Mutating a nanobody against a phage tail terminator family protein

The target was a phage tail terminator family protein from Tyzzerella, possibly a single domain of it: MGGIFIIQKLIDAISNQIYSIFNKPNIYVEHIKQGFLLPCFCVRCIKTQEQRHLSNRYKIFNKIEITYFPKKNYNTNDDFNNILNILYDKLIMLKFEKGFIKGENMEGYIENGAIKFFVEYNFYVFKKEETDKMQKLYI

The starting binder was this nanobody, numbered sequentially along the chain rather than by an antibody scheme: QVQLQESGGGLVQAGGSLRLSCAASGSTLSSYLLTWYRQAPGKQREWVATMVGSIFLNYASSVEGRFTLSRDNAKNTVYLQMNSLKPEDTAVYYCNLSQNSRDYWGQGTQVTVSS

Here is the predicted structure of the unmutated complex.
């Protein structure tokens, strides 16, 4: 439950940063729906992984896919590289919660007339202990 | 070092047109984000339009359909064509280039639209 809300917060942070970088572009989360507007970005978390560390500290690994769908159909490689270079530059540090996290393992390529950009944002969380012992007494 | 010079401002009657230019000099890379802002007296600076090459063009709703961005790569210059101008478009217009986590600003050009 807590992990789902933190991933939603991560997606919101990424979307807000793209919104600021490109000055209020159309942004969609998870998938493009009917009636979407071009040009647009689509932001997805495609993989999340937890790794327990000391005590109740967990490291959450998140692979993010950002897709850019241009408005016009006939773009050069230089056109696409212009967008990719801005993404590499502007998403290397993400404002998240009370601080910043570094974007890692960035890669981007052109697929079917769109840009696919990948970045990992990883961070630590603390999980509270559960009080399940009381609930088990009533079974 | 990148330097920017805006030009093309002036006084025009409502319904008229102007073309602003933002000429860049110094290090010239194809991968920069160019944004026009404007600031009227006593108001906060307002986003107008943003361009990345020809692949990304975005306009504030208040100017969409009236303002058009274009670029002349040979002159390293971006243009803002402003048509159907209104008195509320009166402002100092600034261009901004963002590259490698650095922002570069021009000095601005005054646009005054009279009724």
């Amino acid at each position: 439950m807590g992990g789902i809300f933190i991933i939603q917060k991560l997606i919101d942070a990424i979307s807000n940063q793209i919104y600021s970088i490109f000055n209020k572009p159309n942004i969609y989360v998870e998938h493009i729906k009917q009636g979407f507007l071009l040009p647009c970005f689509c932001v997805r978390c495609i993989k999340t992984q937890e790794q327990r560390h000391l005590s109740n500290r967990y490291k959450i690994f998140n692979k993010i896919e950002i897709t850019y769908f241009p408005k016009k159909n006939y773009n050069t490689n230089d056109d696409f590289n212009n967008i990719l270079n801005i993404l590499y530059d502007k998403l290397i540090m993400l404002k998240f919660e009370k601080g910043f996290i570094k974007g890692e393992n960035m890669e981007g390529y052109i697929e079917n007339g769109a840009i696919k950009f990948f970045v990992e944002y990883n961070f630590y969380v603390f999980k509270k202990e559960e009080t399940d012992k009381m609930q088990k007494l009533y079974i | 070092q990148v330097q920017l010079q805006e030009s093309g401002g002036g006084l025009v009657q409502a319904g008229g047109s102007l073309r602003l230019s933002c000429a860049a000099s110094g290090s010239t890379l194809s991968s920069y984000l160019l944004t026009w802002y404007r600031q009227a007296p006593g108001k906060q600076r307002e986003w107008v339009a943003t361009m990345v090459g020809s692949i990304f063009l975005n306009y504030a709703s208040s100017v969409e359909g009236r303002f058009t961005l274009s670029r002349d790569n040979a002159k390293n210059t971006v243009y803002l064509q402003m048509n159907s101008l209104k008195p509320e478009d009166t402002a100092v217009y600034y261009c901004n280039l963002s590259q490698n986590s650095r922002d570069y600003w021009g000095q601005g050009t005054q646009v005054t639209v009279s009724s």

All structures and binding effects here are model predictions, and experiments might show something different.

In the I55W variant, the predicted interaction with the target was greatly weakened. I55, in the binder's CDR2, had nestled among target residues Y68, P70, N75, D79, F80 and I83, with its backbone hydrogen-bonded to Y68. With tryptophan there, the binder could no longer be placed reliably. A site that encloses isoleucine so closely probably has no room for a broad, rigid indole ring.

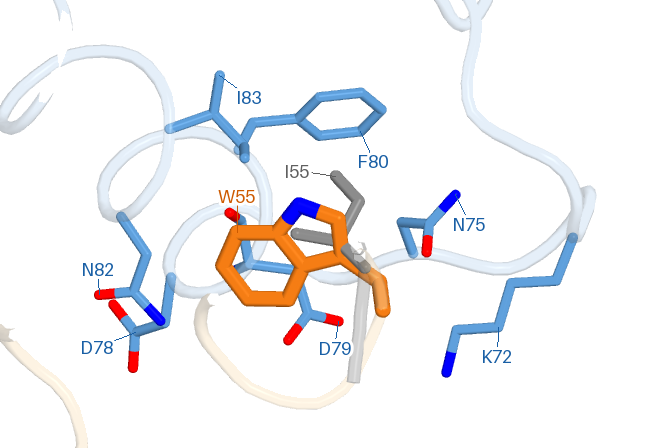
I55W overlaid on the earlier design's pose near target K72, N75, D78, D79, F80, N82 and I83, with the old side chain gray, the new one orange and target residues blue. Throughout, dashed lines are the polar contacts of just the one model drawn; a bond that most other predictions lack is treated as absent in the text.

Predicted affinity following N100A turned out lower. N100, in CDR3, had made a backbone hydrogen bond to the target's D89, and the alanine variant gave no dependable binding arrangement. Alanine retains the backbone groups needed for that bond, so the effect may have been indirect, with the polar side chain helping to set the shape of the loop.

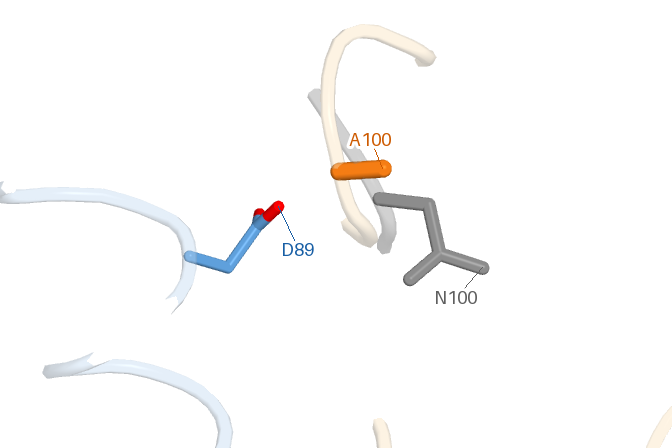
N100A beside target D89.

For T28S, the computed direction of binding was downward. T28, in CDR1, had no lasting contact with the target, yet removing its methyl group left the binder's position uncertain. The contacts did not explain this result.

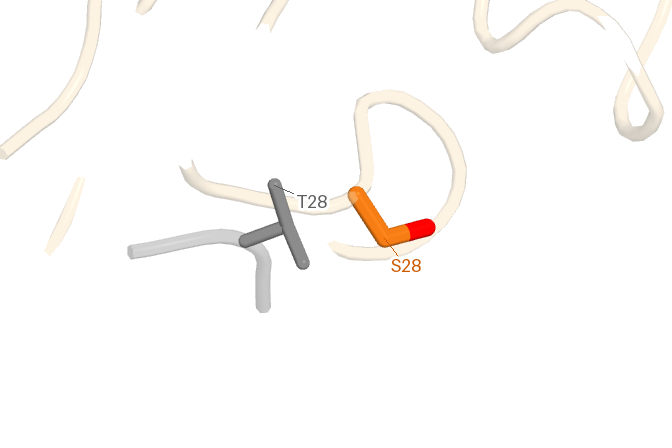
T28S, with no target residue near enough to be drawn.

According to the prediction, the S54G variant bound the target far worse than the working design, still the starting sequence. The CDR2 serine had formed hydrogen bonds with target K72 and D79, whereas the glycine variant did not settle into a clear complex. Glycine offers no side chain to these charged partners, and its flexibility may also have loosened the loop just ahead of I55.

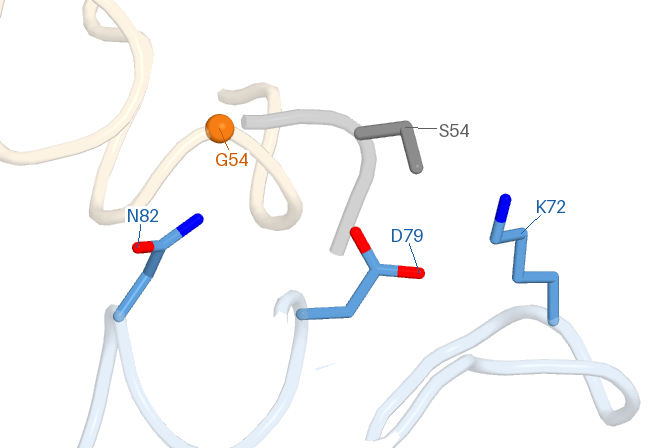
S54G overlaid on the earlier design's pose, with target K72, D79 and N82.

Our calculations indicated that S98L strongly disfavored complex formation. S98, in CDR3, had been hydrogen-bonded to the target's K90, and no trustworthy docking emerged with leucine. A larger, nonpolar side chain cannot accept a hydrogen bond from lysine, and it may have crowded the charged group as well.

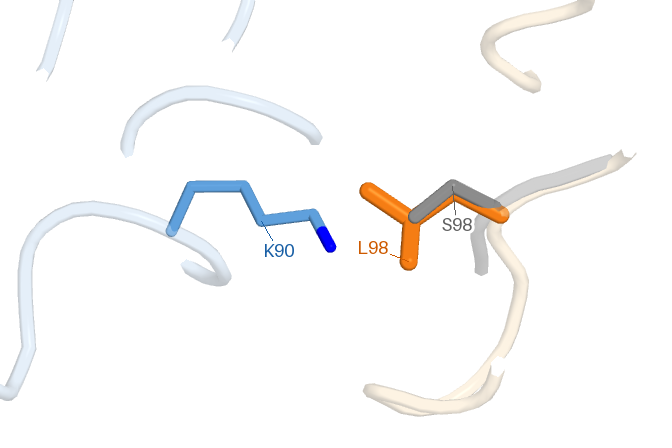
S98L overlaid on the earlier design's pose, beside target K90.

With Y32H in place, the modelled binder appeared to outbind the working design by a wide margin, and the variant took its place. Tyrosine and histidine at this CDR1 position both merely grazed the target's I86. Elsewhere, the binder's S54 came to rest against target K72 and lost its hydrogen bond to D79. These small shifts did not account for so large a gain. The smaller ring may have suited the conformation of CDR1 better.

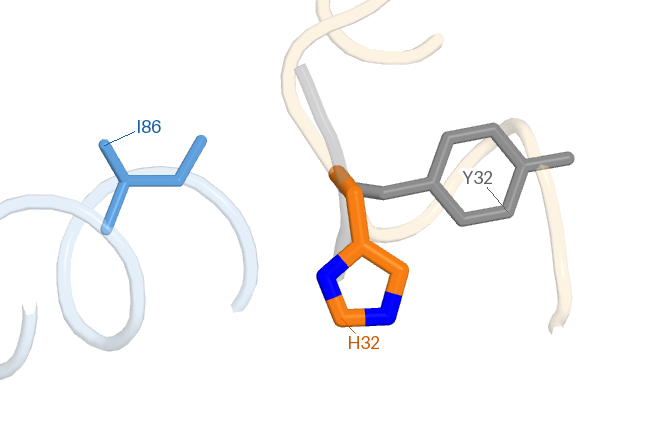
Y32H near target I86.

In the N100R variant, the predicted interaction with the target was strengthened, and the mutation joined Y32H in the working design. By this stage N100 only brushed target D89. Arginine lay against that residue and made a backbone hydrogen bond to target K90. The binder's L33 also gained contact with target I21, while S54 lost its packing against K72 and S101 lost its side-chain hydrogen bond to D89. A positive charge near aspartate is chemically reasonable, but no salt bridge was seen. Taken with the alanine result, this suggested that a larger polar side chain served the position better than a methyl group.

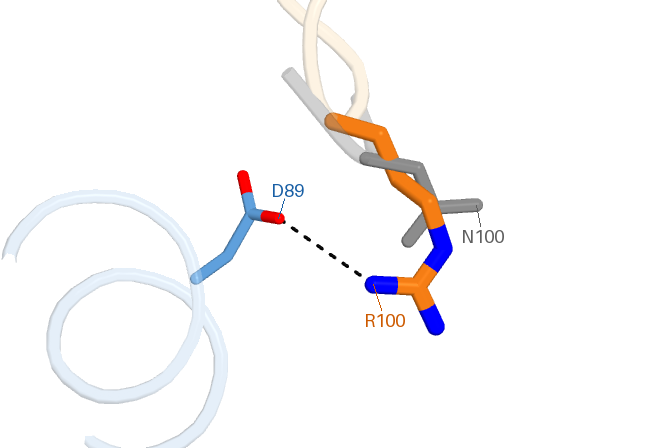
N100R beside target D89.

Computed affinity following S54Q turned out higher, so this mutation was also kept. Serine had been hydrogen-bonded to the target's K72. Glutamine instead bonded to target D79 and packed against it. Its longer side chain can supply both a surface for contact and an amide to donate to the carboxylate. This fitted the earlier glycine result, since both pointed to the value of a side chain able to reach a polar partner.

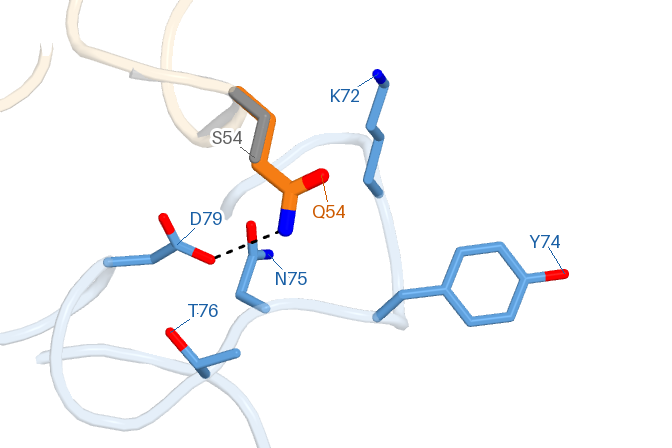
S54Q with target K72, Y74, N75, T76 and D79.

For S31G, predicted binding moved sharply downward, and the mutation was dropped. In the working design, this CDR1 serine lay only at the fringe of target N82 and I86, as did the glycine that replaced it. The binder's V52 even gained contact with N82. With no contact lost to explain the decline, one possibility was that glycine made CDR1 too flexible.

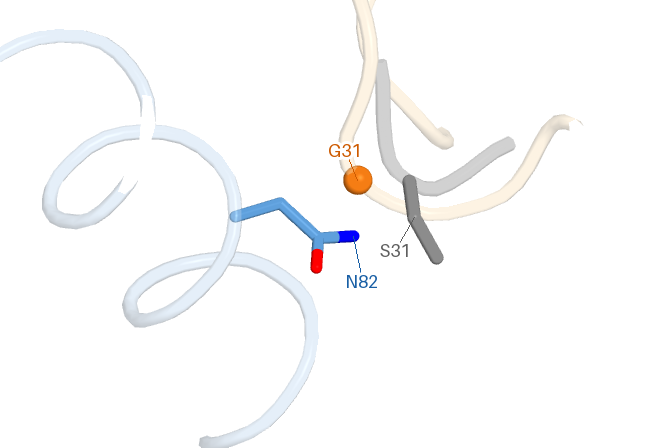
S31G near target N82.

According to the prediction, the L57E variant bound the target about as well as the working design, which was left unchanged. Both side chains at this CDR2 position made only glancing contact with target P39. Exchanging a hydrophobic residue for a charged one probably mattered little because neither was buried in the interface.

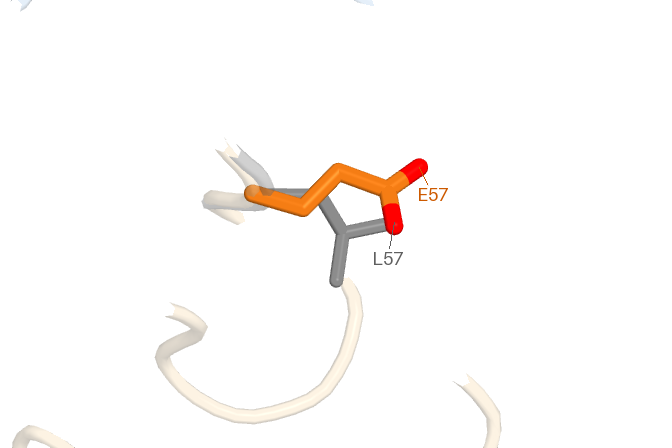
L57E, with no target residue near enough to be drawn.

Our calculations indicated that L33F weighed heavily against complex formation. The binder's L33, in CDR1, had fitted against a hydrophobic patch formed by target I21, F22 and I86. With phenylalanine, no convincing bound arrangement was found. As with I55W, the replacement was still hydrophobic, so the likely difficulty was the size and flat shape of the ring.

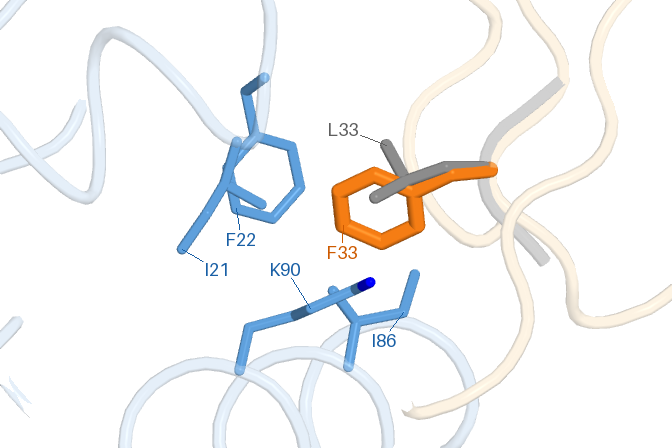
L33F overlaid on the earlier design's pose, with target I21, F22, I86 and K90.

With S98D in place, the binder appeared roughly to match the working design in predicted binding, and the mutation was not retained. Aspartate turned the serine's hydrogen bond with target K90 into a salt bridge, and the binder's S101 gained hydrogen bonds to D89 and K90. However, its L33 lost contact with target I21, and its R100 lost the backbone bond to K90. The gains and losses may have cancelled. Serine and aspartate can both engage lysine, which plausibly explained why they were accommodated and leucine was not.

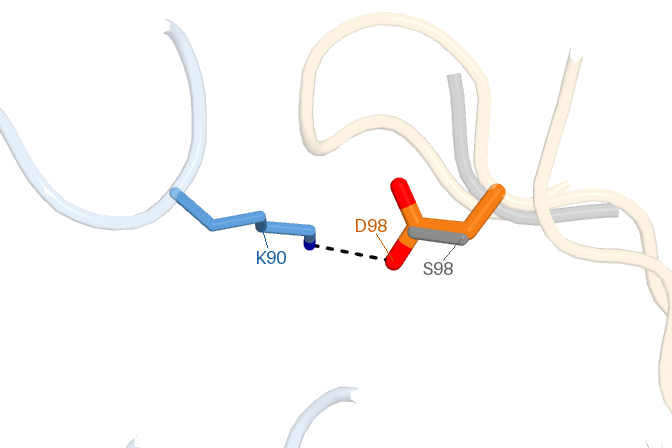
S98D beside target K90.

In the L29I/F56Y/L57E/R100N variant, the predicted interaction with the target was strengthened, and all four mutations passed into the working design. In CDR2, F56 had rested against target F22, P25 and Y68. Tyrosine kept those contacts, reached P39 and added a hydrogen bond to the backbone of F22, the kind of bond its hydroxyl makes possible. Position 29 in CDR1 had no persistent target contact with either residue, and position 57 still only skimmed P39.

Restoring asparagine at position 100 removed the backbone bond to target K90 and left a faint contact with D89. Meanwhile, the binder's S101 regained backbone and side-chain hydrogen bonds to D89, and its L33 lost contact with target I21. F56Y offered an appealing explanation for the gain, but no single mutation could be credited. Only L57E had been tried alone, with little effect. The result did show that arginine at position 100 was dispensable in this combination.

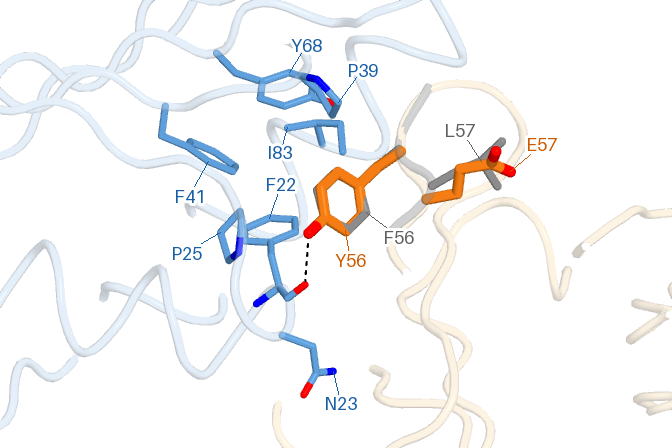
F56Y and L57E with target F22, N23, P25, P39, F41, Y68 and I83.

Predicted affinity following Y56H turned out much lower, and tyrosine stayed. Its ring had lain among target F22, P25, P39 and Y68 while it bonded to the F22 backbone. The histidine variant had no well-defined placement on the target. Because phenylalanine had also served here, loss of the hydroxyl was unlikely to be the whole cause. The smaller, more polar imidazole probably covered this largely hydrophobic surface poorly.

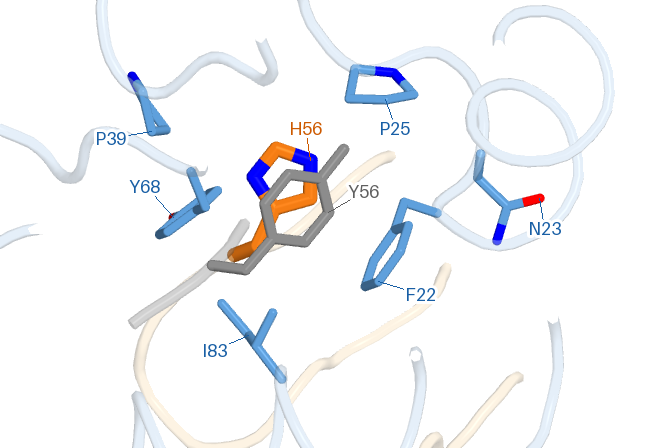
Y56H with target F22, N23, P25, P39, Y68 and I83.

For S101T, computed binding showed no clear movement in either direction, and serine was retained. This CDR3 residue had bonded to target D89 through both its backbone and its side chain, whereas threonine only lightly touched D89 and K90. The contacts did not explain why losing those bonds cost so little, although exposed hydrogen bonds often contribute modestly because water can replace them.

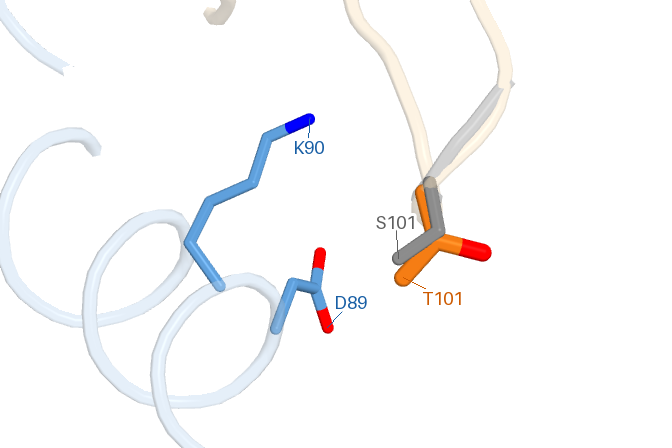
S101T beside target D89 and K90.

The best design overall carried L29I/Y32H/S54Q/F56Y/L57E, with position 100 back at its original asparagine. It had a confidently modelled interface and was predicted to bind far better than the starting nanobody.

Its sequence was: QVQLQESGGGLVQAGGSLRLSCAASGSTISSHLLTWYRQAPGKQREWVATMVGQIYENYASSVEGRFTLSRDNAKNTVYLQMNSLKPEDTAVYYCNLSQNSRDYWGQGTQVTVSS

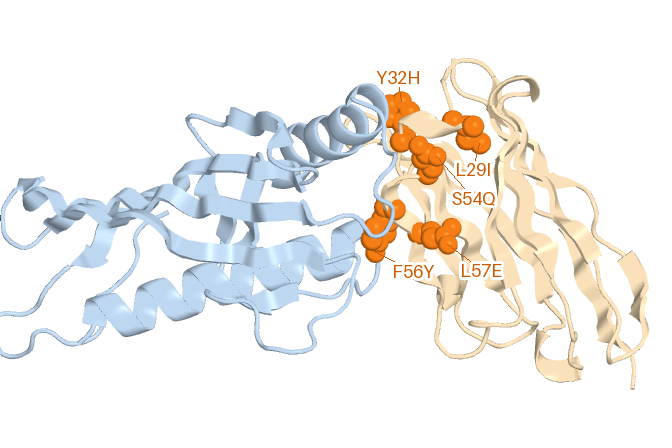
The final complex, with the target pale blue, the binder pale orange and side chains that differ from the start shown as orange spheres.

For this target, the predictions favored a closely fitted hydrophobic core supplied mainly by CDR2. On the binder, that meant isoleucine at 55 against target Y68, P70, F80 and I83, and a six-membered aromatic ring at 56 against F22, P25, P39 and Y68, with tyrosine in the best design. L33 covered target F22 and I86, and V52 covered I83 and I86. The binder's W47, T50 and N58 engaged target N23 and K24, although these residues, like V52, were never varied.

Around that core, the predictions favored polar side chains on the binder: glutamine at 54 for target D79, serine or aspartate at 98 for K90, and asparagine or arginine at 100 near D89. Histidine was preferred to tyrosine at 32 despite scant contact, while position 57 accepted glutamate and 101 accepted threonine. The predictions argued against bulky rings at 33 and 55, histidine at 56, glycine at 31 and 54, leucine at 98, alanine at 100 and serine at 28.